Scientist: How does a nanobody grip a patch of loops where aromatic rings sit among hydroxyl groups and acidic side chains? It has to cover the greasy parts without leaving the polar ones short of partners. The target is a PAAR domain-containing protein from Yersiniaceae.

The target sequence is: MAMGYFLRVGDKTTCGGEILSGDPTFTWNGVPTARDGDAVSCGKHSGRYQICGGIQDIWDEGKMLAGTLDSISSCPCRATFINSIFDSSGKIKRCIRLESSGNQ

The starting nanobody is: QVQLVESGGGLVRTGGSLRLSCAASGSGFSLWNVKWYRQAPGLQREWIATINSDGTTNYASSVEGRFTGSRENEETVYLYLNNLEPEDTAVYYCEVFILENRRFYWGQGTQVTVSS

Modelled complex:
């Protein structure tokens, strides 16, 4: 089990960019929640990039919610995201698939 | 298990008002994010309102100014429908993100009928 976090508009990337769009109809403490495919900037390169990947089995209007363990930026840096939600409401346990039990 | 129940629908005249509610059966379930949808006969389901976890609201342009969402508490949310028109006739649904389960749930719907 690993601990991840949901992401929102304004959350930073490890390259100095930030999430630019989210679902205005689903907010986390008043800020739109980010999903697979939402817009993100890059701190190193101009242009508009996308969040790639989301949390399996959590679909908001046909798009997976974005997560710190599940999402990367499409920017050339391939940056990951830094969550702004730190309380327990924003946590999500991620089950990492293991090899067969006999080989642990 | 969680069951969502919409209530408050009914038959009203043009210009009338109704109060819809959305609540989970039992206790201990937080309605973290509540979206209201409606579906009129022969049409696609339409998002109309959101009541966010912090109590703030968002509305579709078709209902803004006439519909008001409010949060009674973590377990109950209302949608006030004012100045209703025949075009508002539909089945109204709530869709809820239940925080404890980290999942979206859908209610059964409540009928609203607006006569001229």
């Amino acid at each position: 089990m690993a601990m991840g976090y949901f992401l929102r508009v304004g959350d930073k990337t490890t390259c100095g960019g930030e999430i630019l769009s989210g679902d205005p109809t689903f907010t986390w403490n008043g800020v739109p929640t980010a999903r697979d495919g939402d817009a993100v900037s890059c701190g190193k390169h101009s242009g508009r990039y996308q969040i790639c990947g989301g949390i399996q089995d959590i679909w908001d209007e046909g798009k997976m919610l974005a997560g710190t363990l599940d999402s990367i930026s499409s920017c050339p840096c391939r940056a990951t995201f830094i969550n702004s939600i730190f309380d327990s409401s924003g946590k999500i346990k991620r089950c990492i698939r293991l090899e067969s039990s006999g080989n642990q | 298990q969680v069951q969502l129940v919409e209530s408050g629908g009914g038959l009203v005249r043009t210009g009338g008002s109704l109060r819809l509610s959305c609540a989970a059966s039992g206790s201990g379930f937080s309605l973290w994010n509540v979206k209201w949808y409606r579906q009129a006969p022969g049409l696609q389901r339409e998002w109309i309102a959101t009541i966010n976890s912090d109590g703030t609201t968002n509305y579709a342009s078709s209902v803004e100014g006439r519909f008001t969402g409010s949060r009674e508490n973590e377990e109950t949310v209302y949608l006030y429908l004012n100045n209703l028109e025949p075009e508002d006739t539909a089945v109204y649904y709530c869709e809820v993100f239940i925080l404890e389960n980290r999942r979206f749930y859908w209610g059964q719907g409540t009928q609203v009928t607006v006569s001229s």

Colleague: Every effect on binding here is a prediction, made by evaluating computer-built interfaces rather than by measurement. Residues are numbered sequentially along each chain, not by an antibody scheme.

Scientist: What does W32P do in the binder's CDR1?

Colleague: It is predicted to diminish binding sharply. W32 rests against the target's W28 and S89, while the proline mutant has no reliable placement. Proline removes the broad indole ring and restricts the backbone, and either could matter.

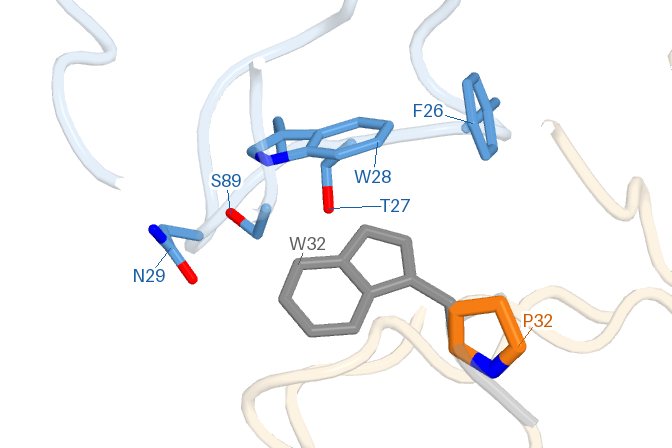
W32P is overlaid on the earlier design's pose near target W28 and S89, with the old side chain gray, the new one orange and target residues blue. Dashes in these pictures mark polar contacts in a single prediction; the description keeps to bonds found in a majority of the models.

Scientist: And W32V?

Colleague: Predicted binding is again greatly reduced, with no dependable pose. Valine is hydrophobic and lacks proline's backbone ring, so greasiness alone seems insufficient. It may be too short to cover target W28.

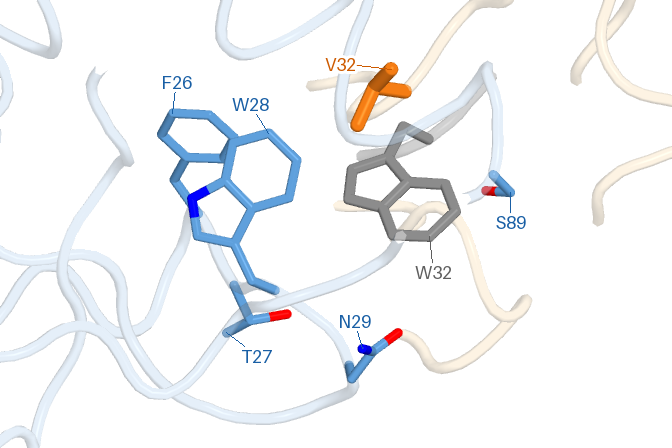
W32V is shown with target F26, W28 and S89.

Scientist: What about N52H in CDR2, together with F97Y and L99M in CDR3?

Colleague: That combination is predicted to diminish binding severely. In the starting binder, N52 hydrogen-bonds to target T27, F97 lies against F26 and W28, and L99 meets W28 and S89. The mutant cannot be placed with confidence, and the loss cannot be assigned to any single substitution.

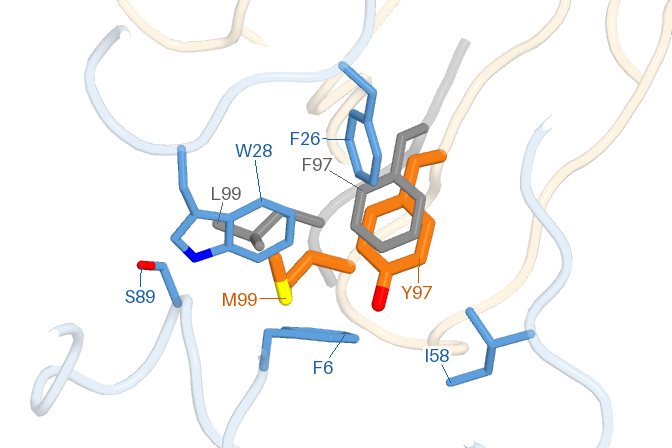
F97Y and L99M appear beside target F6, F26, W28 and S89.

Scientist: How does N52V fare on its own?

Colleague: Predicted binding is heavily reduced, and no convincing complex emerges. Valine's side chain cannot reproduce asparagine's hydrogen bond to target T27, which suggests that this threonine needs a suitably placed polar partner.

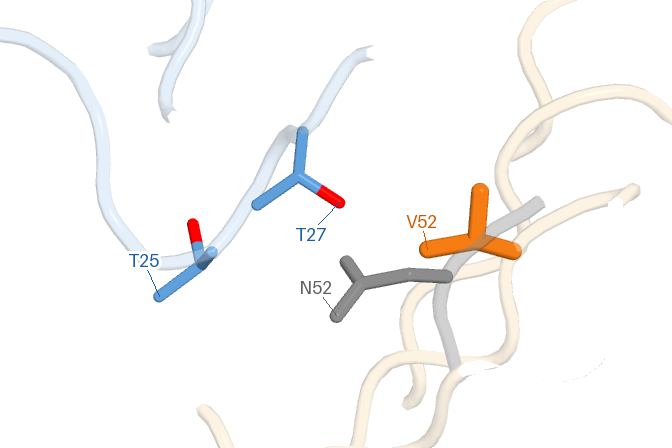
N52V is shown near target T25 and T27.

Scientist: What happens with F104H in CDR3?

Colleague: It is predicted to diminish binding by a wide margin. The binder's F104 nestles against target F26, I58, W59 and D60, whereas the histidine mutant finds no settled position. Histidine is smaller and more polar, probably a poor match for this largely hydrophobic surface.

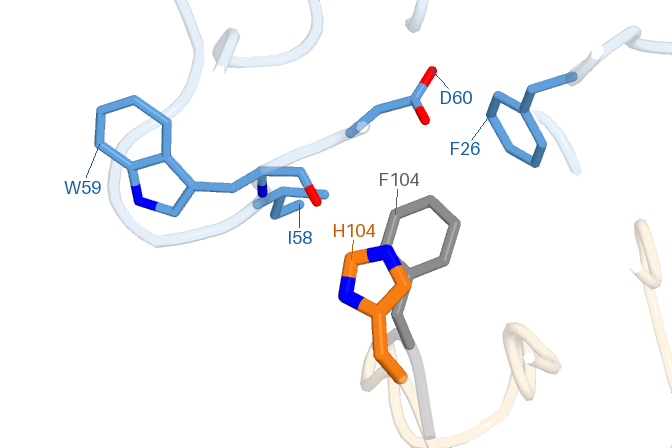
F104H is superimposed on the earlier pose beside target F26, I58, W59 and D60.

Scientist: Suppose W32Y and N33L in CDR1 are combined with D54T in CDR2.

Colleague: Predicted binding is much reduced. Alongside W32's contact with target W28, the binder's N33 leans on F26, and D54 only grazes N29 and G30. With no trustworthy pose for the mutant, it is unclear which replacement is responsible.

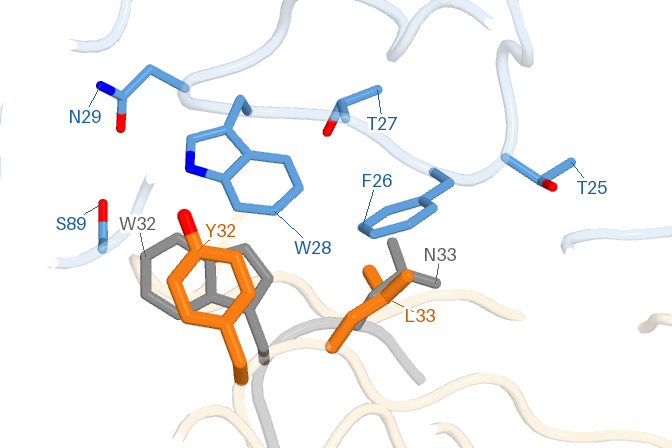
W32Y and N33L are shown with target F26, W28 and S89.

Scientist: What about T50P in CDR2 with L99G?

Colleague: The pair is predicted to diminish binding greatly, and its placement is uncertain. The binder's T50 sits against target T25 and hydrogen-bonds to its backbone. Proline has no hydroxyl and may distort the strand, while glycine removes the side chain that meets target W28 and S89. Either could account for the loss.

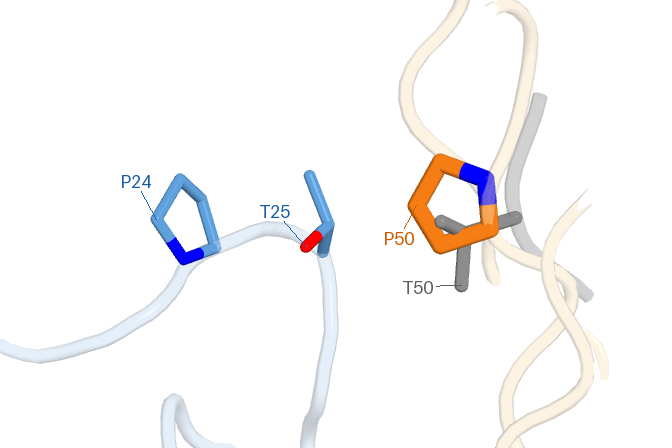
T50P is laid onto the earlier pose next to target P24 and T25.

Scientist: And D54N with F97Y?

Colleague: Predicted binding is steeply reduced, again without a credible pose. The binder's D54 lies at the fringe, while F97 contacts target F26 and W28. Both mutants containing F97Y fare badly, so an added hydroxyl may be unwelcome among those rings, but neither tests it alone.

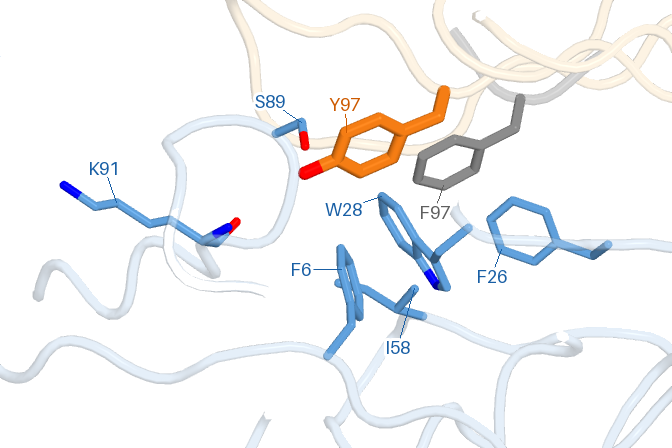
F97Y is shown among target F6, F26 and W28.

Scientist: What does W32R do?

Colleague: It is predicted to diminish binding drastically, leaving no well-defined complex. Arginine can stack on aromatic rings, but a flexible, charged side chain apparently cannot stand in for the binder's tryptophan against target W28.

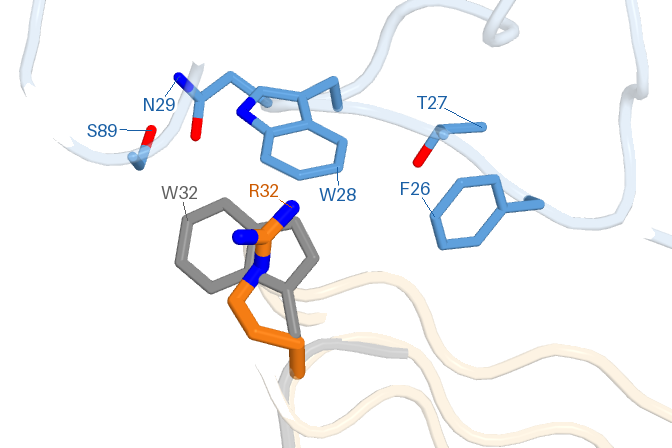
W32R is overlaid on the earlier pose near target W28 and S89.

Scientist: How about N33Y, N58L in CDR2 and R102E in CDR3?

Colleague: Predicted binding is greatly reduced, and the pose is unresolved. The binder's N33 contacts target F26, N58 just brushes P24, and R102 lies on F6 while hydrogen-bonding to the backbone of S88 and K91. Glutamate cannot donate those bonds, and tyrosine may crowd F26, but the effects cannot be separated. The starting sequence remains the best design so far.

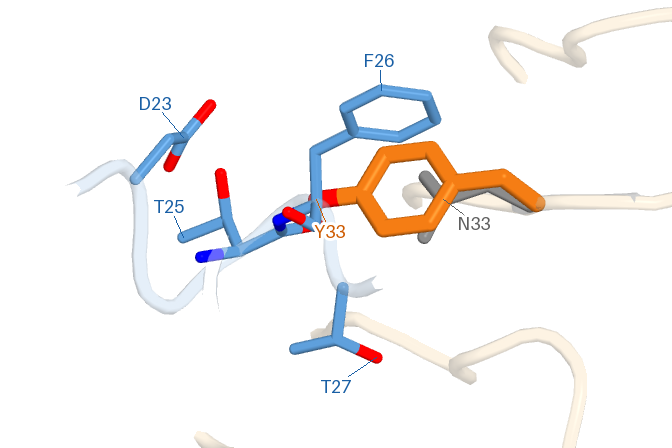
N33Y is superimposed on the earlier pose beside target T25, F26 and T27.

Scientist: What comes of N52Q, T56R and N58L, all in CDR2?

Colleague: Together they are predicted to boost binding. The binder's Q52 keeps the hydrogen bond to target T27 and now also packs against it. R56 skims N29 and G30, where T56 has no lasting contact, and L58 touches P24 as lightly as asparagine does. Glutamine's longer reach is a plausible explanation, though it is not isolated. All three substitutions carry forward into the best design so far.

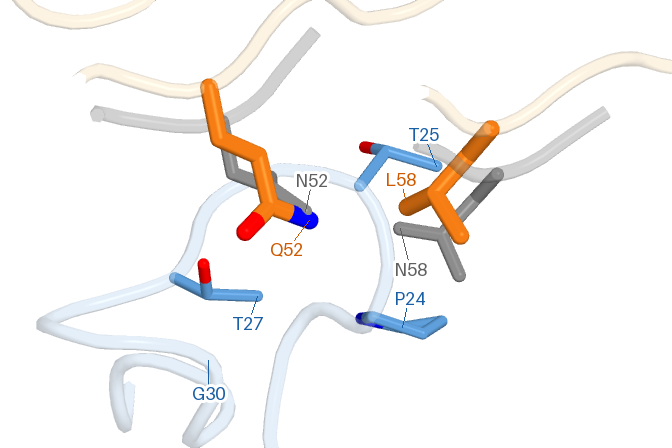
N52Q and N58L are shown with target P24, T25 and T27.

Scientist: From there, what about R56N with F104M?

Colleague: Predicted binding is reduced. N56 loses arginine's glancing contact. In the best design so far, F104 spans target F26, I58, W59, D60 and L65, but methionine retains only F26. That shrinking footprint is the likelier cause and, with the histidine result, suggests a preference for a broad nonpolar ring. Neither substitution is kept.

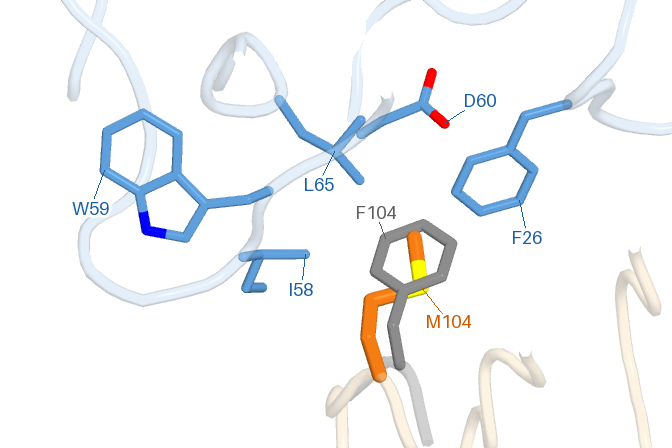
F104M is shown beside target F26, I58, W59, D60 and L65.

Scientist: What does T50S do?

Colleague: It is predicted to boost binding. Serine preserves the hydrogen bond to the backbone of target T25 and packs against that residue, which threonine no longer does in the design it comes from. The binder's K35 also gains contact with target F26, and its E95 is no longer close to the similarly charged target E61. Dropping a methyl group may let the surfaces settle more comfortably. S50 joins the best design so far.

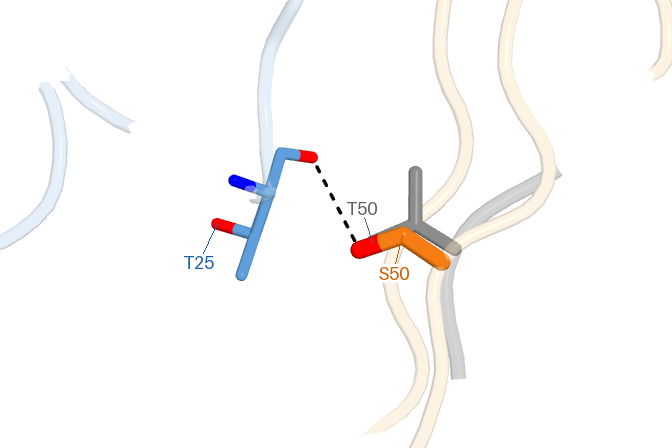
T50S is shown next to target T25.

Scientist: And W32F, S50T and R102L together?

Colleague: Predicted binding is sharply reduced. F32 contacts target F26 and W28, as W32 now does, and T50 keeps serine's contacts with T25. L102, however, retains only F6, giving up arginine's packing on S88, S89 and G90 and its hydrogen bond to the S88 backbone. The binder's L99 also loses target D87. That implicates R102L, although undoing the favorable serine may contribute too. The mutant is set aside.

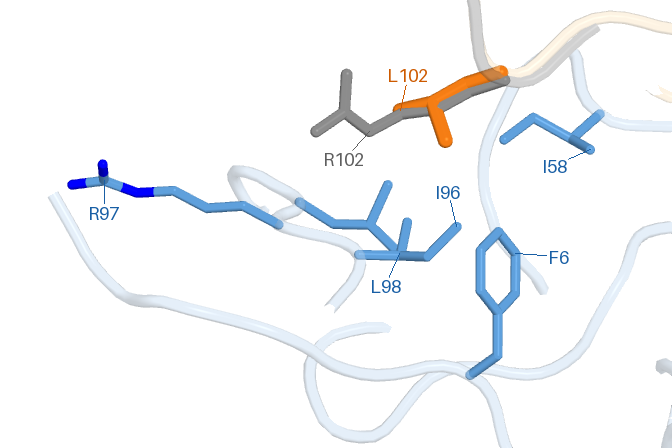
R102L is shown with target F6, I58, I96, R97 and L98, with the old binder laid onto the new pose.

Scientist: What about W32M with Q52W?

Colleague: These are predicted to diminish binding severely, and the mutant has no secure placement. Methionine removes the ring facing target F26 and W28. Tryptophan puts a bulky ring where Q52 hydrogen-bonds to target T27 and the P24 backbone. Either might disrupt the fit, and neither is retained.

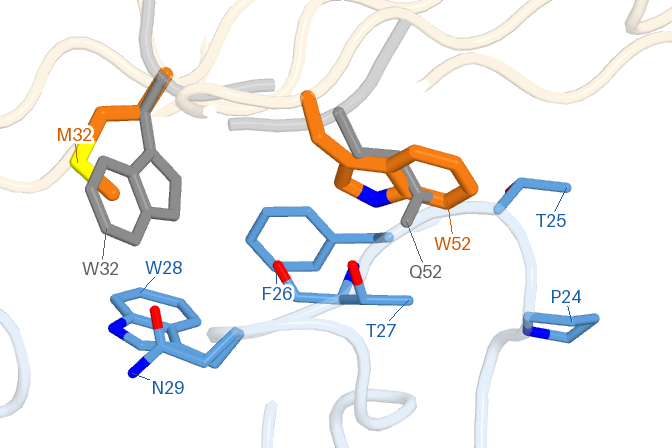
Q52W and W32M appear with target P24, F26, T27 and W28.

Scientist: How does W32Y fare with N33V?

Colleague: Predicted binding is improved. Y32 keeps an aromatic ring against target F26 and W28, and V33 meets F26 with a nonpolar side chain in place of an amide. The binder's Q52 gains a hydrogen bond to the target T25 backbone, and L58 settles against P24 and T25. Meanwhile, binder K35 loses target F26, R102 loses F6, and E95 moves away from the like charge of target D60.

W32Y also appears in the poorly performing mutant with N33L and D54T, so its companions or the altered CDR2 seem to matter. Neither substitution can take the credit alone, and both are kept.

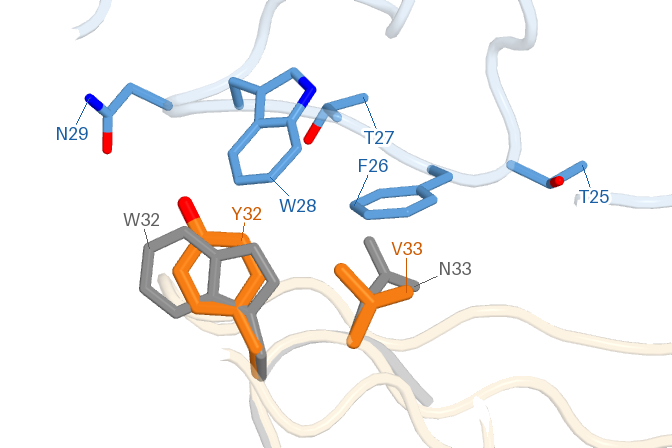
W32Y and N33V are shown with target T25, F26 and W28.

Scientist: Which design is best overall?

Colleague: The one carrying W32Y, N33V, T50S, N52Q, T56R and N58L. Its predicted binding is greatly improved over the start, and its interface is modelled with confidence.

Its sequence is: QVQLVESGGGLVRTGGSLRLSCAASGSGFSLYVVKWYRQAPGLQREWIASIQSDGRTLYASSVEGRFTGSRENEETVYLYLNNLEPEDTAVYYCEVFILENRRFYWGQGTQVTVSS

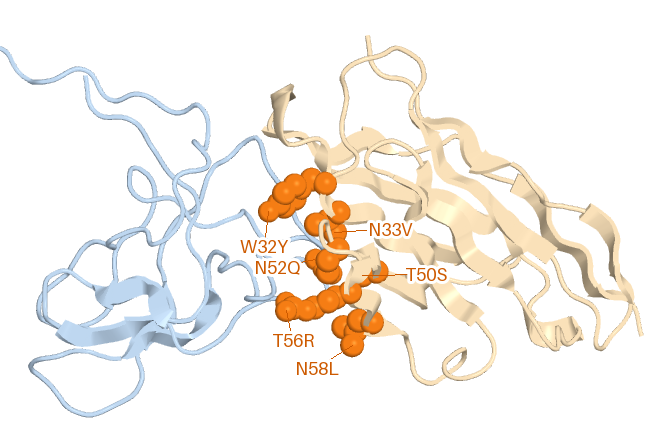
The final complex has the target in pale blue, the binder in pale orange and the side chains that differ from the start as orange spheres.

Scientist: So what does this target want from a binder?

Colleague: The predictions favor aromatic and nonpolar cover for target F26 and W28, supplied by binder Y32, V33, F97 and L99, with F104 extending across target I58, W59 and D60. Along target T25 and T27, they favor well-fitted polar side chains: a small hydroxyl at binder position 50 and an amide at 52, with L58 packing nearby. Binder R102 provides a long hydrogen-bond donor for the target S88 backbone.

The final model also has binder K35 forming salt bridges with target D23 and D60, Y37 hydrogen-bonding to E61, and W47 resting on T25, though no mutant tests those positions. Binder E95 again sits near target E61, a possible repulsion left unresolved.

The predictions argue most clearly against proline, valine or arginine at binder position 32, valine at 52 and histidine at 104. They also caution against tyrosine at 97, bulky rings at 52 and replacing R102, but that evidence comes only from combined substitutions.